# Tuning a nanobody against UPF0102 protein AUJ70_01275

The target is UPF0102 protein AUJ70_01275, from unclassified Candidatus Omnitrophota.

Target sequence: MTFARIDSGKRGENTAVSYLKKQGYKIIERNYKTKLGEIDIIADYKGCICFVEVRARNNQAFGLPEETILKKKQLQVSKAALAYIKRYKLEDKSCRFDVVSIKGVDSPDPEIKLIKNAFDLDSRYKY

Starting nanobody, numbered sequentially rather than by an antibody scheme: EVQLVESGGGLVQPGGSLRLSCAASGFDFKYHVMSWVRQAPGKGLEWVAVIIVLFGVTDYVDSVKGRFTISRDNAKKSLYLQMNSLRAEDTAVYYCAREDVNDEDYYFNLDVRGQGTLVTVSS

This is the structural model for those sequences.
Amino acid sequence: MTFARIDSGKRGENTAVSYLKKQGYKIIERNYKTKLGEIDIIADYKGCICFVEVRARNNQAFGLPEETILKKKQLQVSKAALAYIKRYKLEDKSCRFDVVSIKGVDSPDPEIKLIKNAFDLDSRYKY
Amino acid sequence: EVQLVESGGGLVQPGGSLRLSCAASGFDFKYHVMSWVRQAPGKGLEWVAVIIVLFGVTDYVDSVKGRFTISRDNAKKSLYLQMNSLRAEDTAVYYCAREDVNDEDYYFNLDVRGQGTLVTVSS
């Protein structure tokens, strides 16, 4: 049985949920899975539906490239988010993608960084 | 009724550029996944580029990366393909297409497709 060790991803997700609640997010759903992709956390923040990706590492540094979601991952998560919006008829809601980066996830005092609008940094330059 | 109408095709020399347009109607354009696909003479359908309209997230087949740019205008409900540095192998009928996100299939699970616009790259 391989899950007997504490899964760093599971601890990271739990840490992210606690942090988001402290930041005023209301957690709607966790581990939303579709055949198109998976979303770690879906939350409401002041009427905005937030699709949250959790990145948990024991590395010390979070350089700009390390905060970047791989392009293929962005596509998969975006398709899953769109499926969620259509399934629950949320077309009239504001939505965005957020990232919670956790450094030292296995330590007693992890460092947490919330990156709002992580996928949409350049969306304002579209036609 | 759902419609996709492509335009902008034509004859162009190698190294040239073309901009394809696709006018969408009959559905809520903003909340869909849109693609450009193409069919070269005597060949099957090839996916070229995709955009998640709401989020602006894009991807391309390797053979067109750096040369083609997919984009959209939500206000005009229009999809575009800017094609630069065109090559003879880009000769094809280009189709604007809508992807069915409710199906388990991949990029090519298309539920609506236009009639196409012919692009010919020749000297």

Every structure and binding change here is a computer prediction, not a lab measurement.

## Step 1: T58→N, D59→G, E99→D

Q: In the binder's CDR2 loop, T58 has no stable contact and D59 grazes target L75. In CDR3, E99 forms a salt bridge with target K79. Is the predicted effect of T58→N, D59→G and E99→D enhancing, neutral or detrimental?

A: Strongly detrimental. No reliable complex emerges, so the starting nanobody remains the working design. Aspartate keeps glutamate's charge but is one carbon shorter and may struggle to reach the lysine, though the other mutations could also contribute.

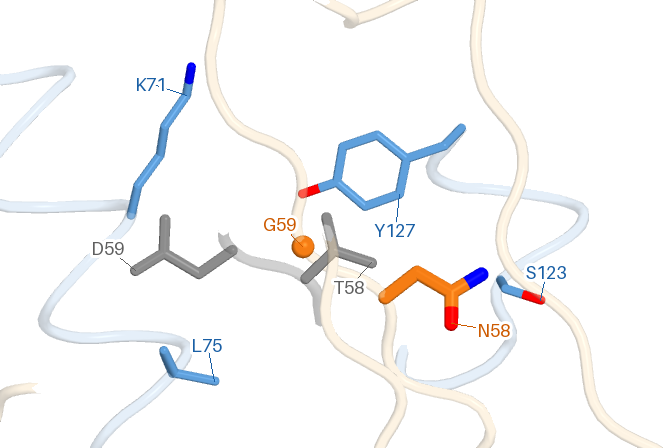
T58→N and D59→G near target L75 and Y127, with old side chains gray, new ones orange and target residues blue. Only one of the repeated predictions is pictured each time, with dashes for its possible hydrogen bonds; the description keeps to bonds found in a majority of the models.

## Step 2: H32→W, I52→W, F55→I

Q: Binder H32 brushes target L82 and K86, and I52 rests on target L75, S78 and K79. Binder F55 sits against target S78, A81, C95 and F97, its backbone hydrogen-bonding to K126. Do H32→W, I52→W and F55→I improve on the working design?

A: No, predicted binding declines sharply, and the set is dropped. The nanobody has no clear placement. Tryptophan may crowd position 52, and isoleucine lacks the broad ring of F55.

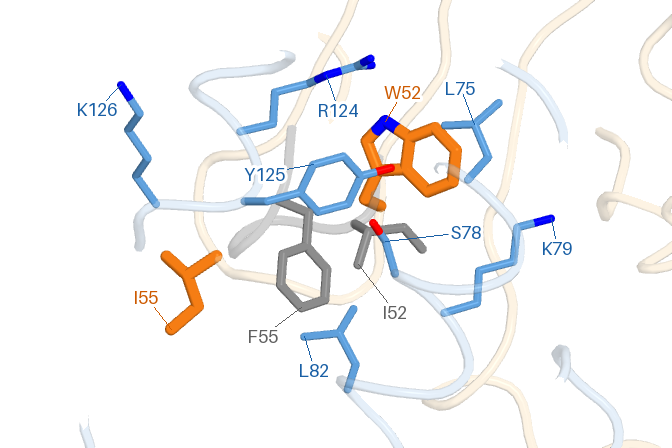
I52→W and F55→I beside target L75, S78, K79 and K126.

## Step 3: V33→T, G56→A

Q: Binder V33, in CDR1, lightly touches target K79 and L82, while G56 skims target K126. Do V33→T and G56→A weaken binding?

A: Yes, severely in the prediction, and neither is kept. Such faint contacts don't explain why the docking becomes uncertain. Perhaps threonine's hydroxyl is awkward to bury, or CDR2 needs a backbone bend that favors glycine.

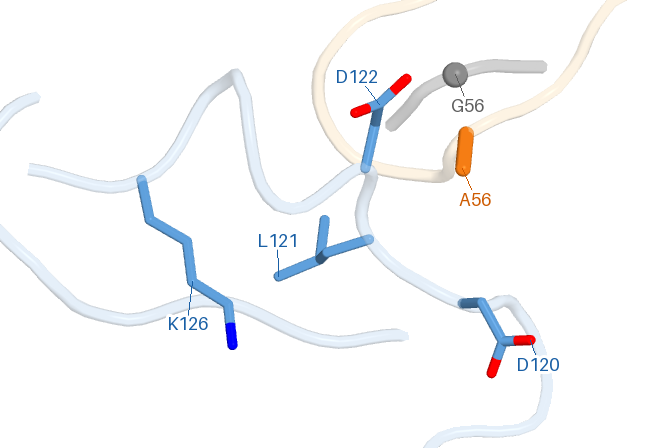
G56→A with target D120, L121, D122 and K126.

## Step 4: Y31→M, F55→D, T58→E

Q: Binder Y31 leans on target L82 and E91 and hydrogen-bonds to the E91 backbone. F55 meets the patch around target F97, and T58 has no regular partner. Would Y31→M, F55→D and T58→E be expected to raise or lower binding?

A: Lower it, most likely by a lot. The variant finds no convincing fit and is discarded. It loses two aromatic rings and puts a charge by a largely nonpolar patch, which is probably costly.

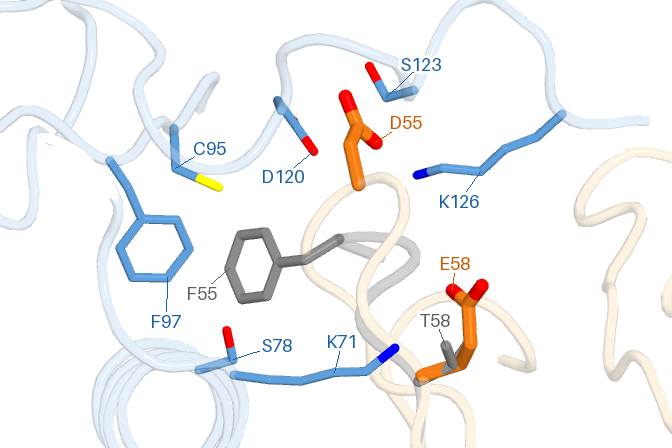
F55→D and T58→E, overlaid on the earlier pose, near target K71, S78, F97 and D120.

## Step 5: Y31→N, D105→G

Q: Binder Y31 contacts target L82 and E91, while D105 only just reaches target L36. How should we classify Y31→N with D105→G: enhancing, neutral or detrimental?

A: Highly detrimental to predicted binding, so the working design stands. There is no trustworthy complex to inspect. Small, polar asparagine may cover the leucine poorly, and glycine could make CDR3 floppier.

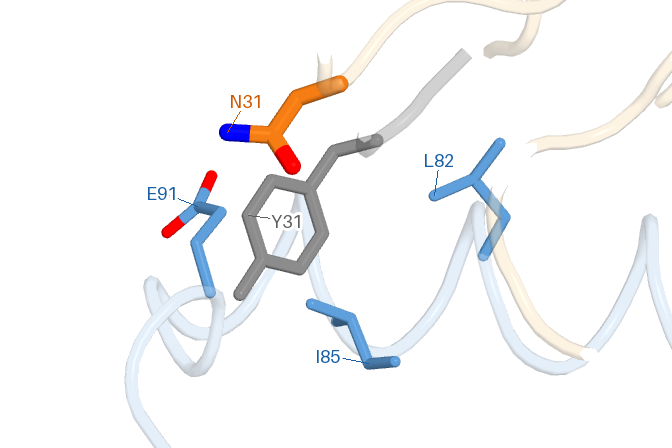
Y31→N beside target L82, I85 and E91.

## Step 6: L54→V, F55→N

Q: Binder L54 grazes target I85, C95 and K126, and its neighbor F55 nestles against target A81 and F97. Does the version with L54→V and F55→N bind better than the working design?

A: No, modelled binding falls steeply, and both are set aside. The binding geometry is unresolved, but asparagine's amide seems a poor substitute for a ring on this greasy surface.

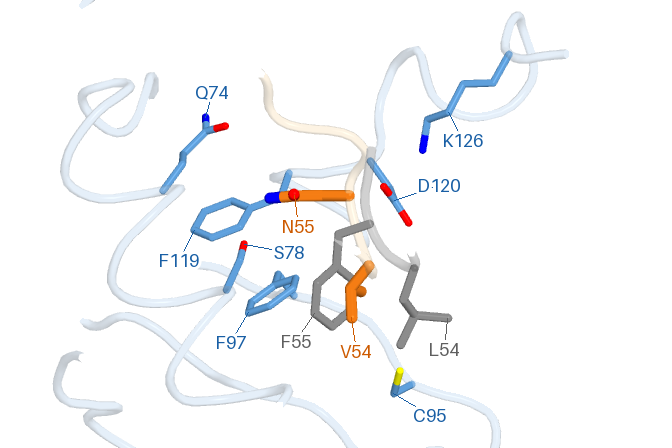
L54→V and F55→N, overlaid on the earlier pose, near target S78, C95 and F97.

## Step 7: L54→F, F55→N

Q: Here a ring replaces binder L54, at the edge of target I85, while F55 again gives up its ring beside target F97. Do L54→F and F55→N weaken binding?

A: Yes, the predicted loss is again large, with no dependable docking, and the pair is dropped. A ring next door apparently cannot compensate. The shared F55→N is the natural suspect, although it is not tested alone.

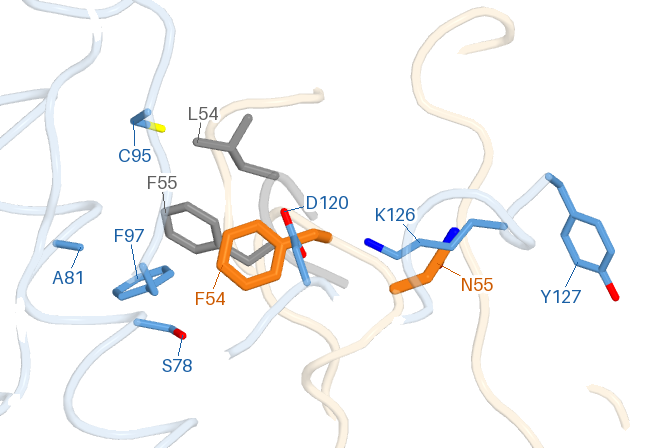
L54→F and F55→N, overlaid on the earlier pose, near target A81, C95, F97 and K126.

## Step 8: I52→L, D103→Y, N109→G

Q: Binder I52 lies along the target helix at L75, S78 and K79. Binder D103 and N109 make no lasting contact. Should I52→L, D103→Y and N109→G raise or lower binding?

A: Lower it greatly, the prediction says, and none carries forward. No clear bound arrangement appears. Leucine branches differently from isoleucine and may fit the helix less well, or the CDR3 mutations may reshape their loop.

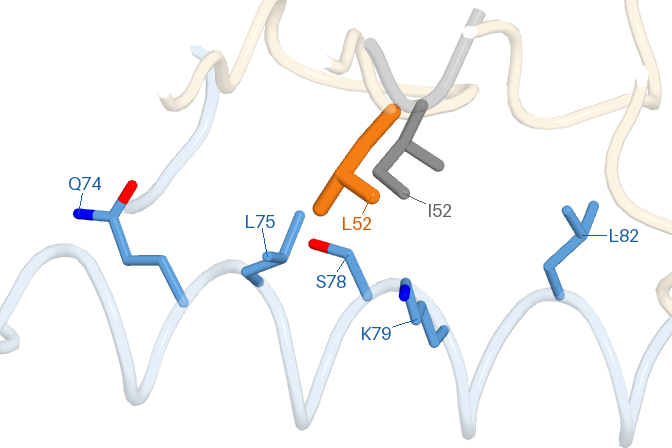
I52→L, overlaid on the earlier pose, near target L75, S78 and K79.

## Step 9: E99→D, V101→F

Q: Binder E99 pairs with target K79, and V101 presses on target L36. Are E99→D and V101→F together enhancing, neutral or detrimental?

A: Very detrimental to computed binding, so both are rejected. The complex is too uncertain to read. As in step 1, the shorter acid may strain the salt bridge, and phenylalanine may overfill the valine's space.

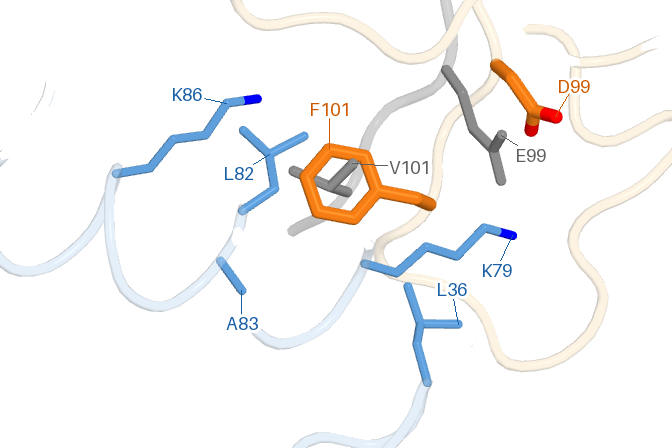
E99→D and V101→F among target L36, K79, L82 and A83.

## Step 10: F55→M, V57→T, D103→Y

Q: Binder F55 touches the target's F97 patch, V57 sits on target Q74, L75 and S78, and D103 has no steady partner. Do F55→M, V57→T and D103→Y improve binding over the working design?

A: No, expected binding declines heavily, leaving no credible placement, and the working design holds. Methionine is nonpolar but lacks a flat ring, and threonine brings a hydroxyl toward the leucine. Either could loosen CDR2's grip.

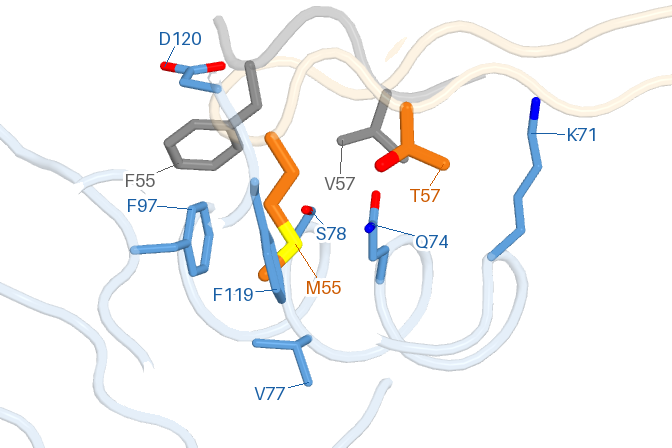
F55→M and V57→T, overlaid on the earlier pose, near target Q74, S78 and F97.

## Step 11: H32→F, I52→G, D103→L

Q: Binder H32 skims target L82 and K86, I52 covers target L75, S78 and K79, and D103 is unengaged. Do H32→F, I52→G and D103→L weaken binding?

A: Yes, drastically in the model, and all are discarded. The nanobody has no well-defined position. Glycine removes the whole side chain at 52, plausibly leaving a hole against the helix.

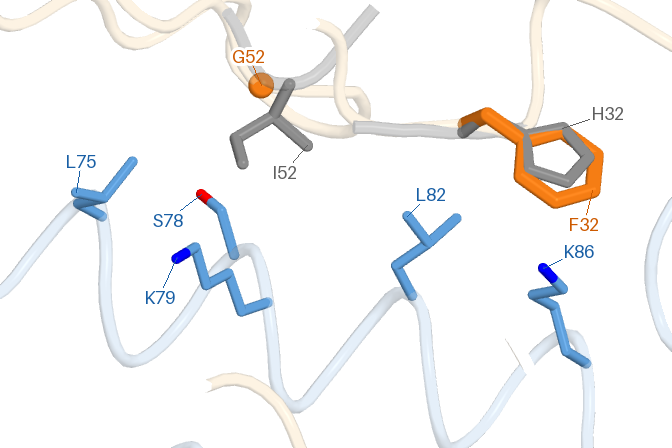
H32→F and I52→G, overlaid on the earlier pose, near target L75, K79, L82 and K86.

## Step 12: V50→P, E104→Y, Y107→W

Q: Binder V50 rests on target L75, E104 lies against target K35, and Y107 brushes target L75 and K79. Would V50→P, E104→Y and Y107→W be expected to raise or lower binding?

A: Neither; predicted binding is about the same, and the working design stays. P50 still meets target L75, while Y104 only grazes target R87. W107 takes over target K35, and binder Y106 gains target L36. Meanwhile, binder F55 loses target C95, and framework R72 parts from the like-charged target K126. Gains and losses may simply cancel.

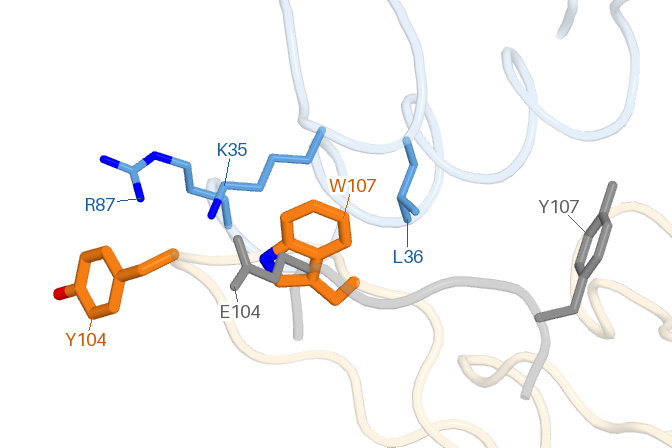
E104→Y and Y107→W near target K35, L36 and R87, with the old binder overlaid on the new pose.

## Step 13: F55→L, E99→L

Q: Binder F55 sets its ring against target A81 and F97, and E99 offers its charge to target K79. Would you class F55→L with E99→L as enhancing, neutral or detrimental?

A: Detrimental, by a wide predicted margin, so neither stays. No firm docking emerges. Leucine cannot form the salt bridge at 99 and may fill the ring's space incompletely at 55.

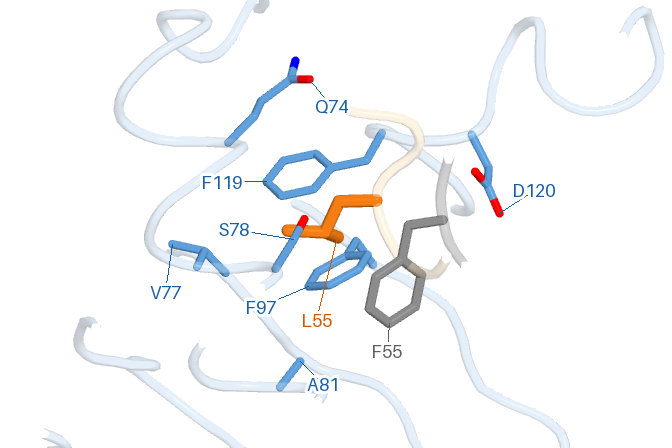
F55→L, overlaid on the earlier pose, near target S78, A81 and F97.

## Step 14: F55→Y, E99→Y

Q: The same binder positions, facing target F97 and K79 respectively, now receive tyrosines. Compared with the working design, do F55→Y and E99→Y improve binding?

A: No, predicted binding is far poorer, with no reliable geometry, and the pair is rejected. Keeping a ring at 55 is not enough here. The added hydroxyl, the lost salt bridge or both could be responsible.

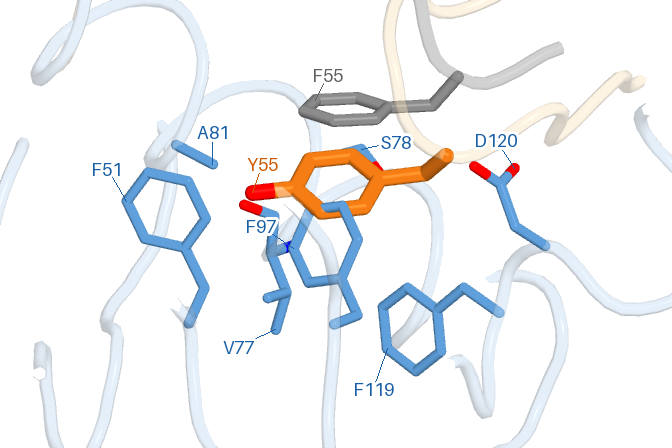
F55→Y, overlaid on the earlier pose, near target A81, F97 and F119.

## Step 15: Y31→R, D59→F

Q: Binder Y31 lies against target L82 and E91, and D59 has a glancing contact with target L75. Do Y31→R and D59→F weaken binding?

A: Yes, the computed drop is large, and neither is retained. Arginine might seem a good partner for target E91, yet no convincing complex forms. It may cover the nearby leucine less well than a ring, or F59 may be too bulky.

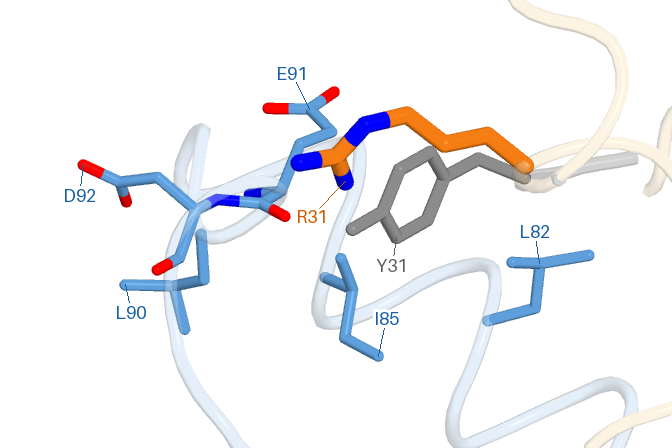
Y31→R, overlaid on the earlier pose, near target L82, I85 and E91.

## Step 16: Y31→F, D103→E

Q: Binder Y31 touches target L82 and hydrogen-bonds to the backbone of target E91, while D103 has no consistent contact. Would Y31→F and D103→E be expected to raise or lower binding?

A: Raise it, most likely, and this becomes the working design. F31 gives up the hydroxyl's hydrogen bond but keeps target L82 and E91, adds I85, and bonds through its own backbone to K86. E103 lies against target T34 and R87, forming a salt bridge with R87 and a backbone-to-backbone hydrogen bond with K35. Binder R72 also leaves target K126.

The more hydrophobic ring may suit the helix, and glutamate's extra carbon probably brings the arginine within reach. Since the mutations arrive together, neither can claim the gain alone.

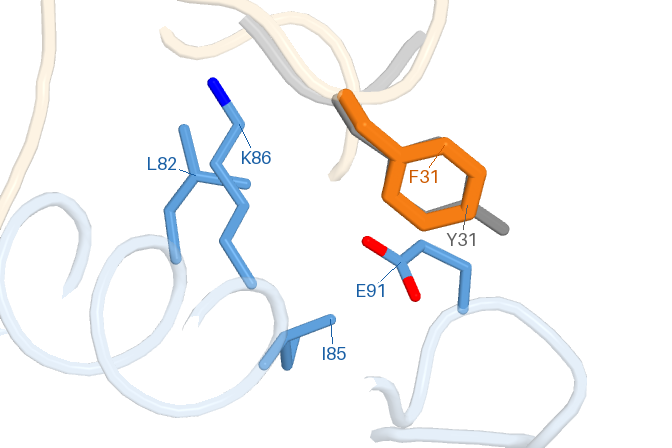
Y31→F beside target L82, I85, K86 and E91.

## Step 17: F31→Y, H32→W, F55→M

Q: Binder F31 now contacts target L82, I85, K86 and E91. H32 grazes target L82 and K86, and F55 sits on target S78, A81 and F97. Is the combination of F31→Y, H32→W and F55→M enhancing, neutral or detrimental?

A: Detrimental to predicted binding, so the step 16 design stays. The nanobody shifts: Y31 rests on target K86 and E91, W32 skims target L82, and M55 trades target F97 for L82. Binder V57 loses target L75. Binder I52 and L54 gain target L82 and V33 gains target K79, but these additions apparently cannot replace the original hydrophobic fit.

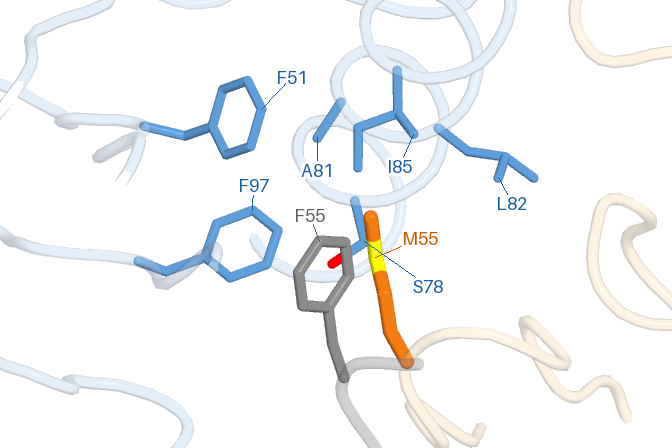
F55→M among target S78, A81, L82 and F97.

## Step 18: T58→I, D105→A, Y107→P

Q: In the working design, binder T58 and Y107 have no stable contacts, and D105 brushes target L36. Does the version with T58→I, D105→A and Y107→P bind better?

A: Yes, predicted binding improves, and all three are kept. I58 lightly touches target Y127, A105 grazes target K35 and L36, and P107 settles against both. Binder V101 also gains target A83. Proline may stiffen CDR3 while offering the target loop a compact nonpolar surface, though its share of the gain is not isolated.

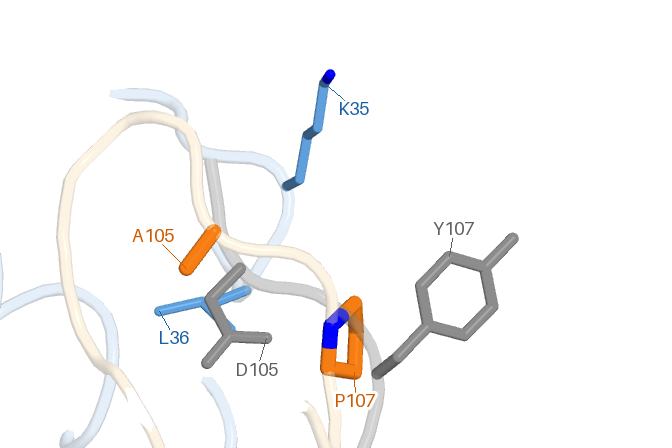
D105→A and Y107→P beside target K35 and L36.

## What this target wants from a binder

The best design carries Y31→F, T58→I, D103→E, D105→A and Y107→P. It is predicted to bind far better than the start, with moderate confidence in the modelled interface.

Final sequence: EVQLVESGGGLVQPGGSLRLSCAASGFDFKFHVMSWVRQAPGKGLEWVAVIIVLFGVIDYVDSVKGRFTISRDNAKKSLYLQMNSLRAEDTAVYYCAREDVNEEAYPFNLDVRGQGTLVTVSS

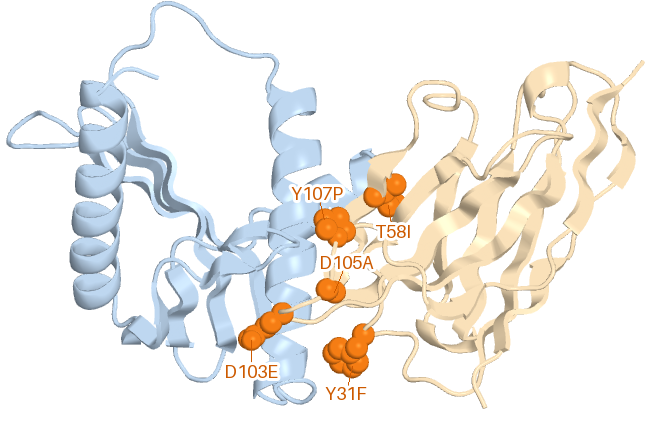
The final complex, with the target pale blue, the binder pale orange and side chains that differ from the start as orange spheres.

The predictions favor hydrophobic coverage of the target helix around L75 to L82. Binder V50, I52 and V57 supply compact nonpolar side chains around target L75, while phenylalanines at binder 31 and 55 meet target L82 and the A81/F97 patch, respectively.

In CDR3, they favor acids with glutamate's reach: binder E99 pairs with target K79, and E103 pairs with target R87 while also hydrogen-bonding to target Y32 in the final complex. The target's K35/L36 loop is covered by binder V101, Y106 and P107, two small nonpolar residues and a tyrosine that hydrogen-bonds to the lysine.

The predictions argue against replacing binder F55, reshaping I52, shortening or neutralizing E99, removing the ring at 31, or combining V33→T with G56→A. Every step changes several residues, so these are patterns across variants rather than verdicts on single mutations.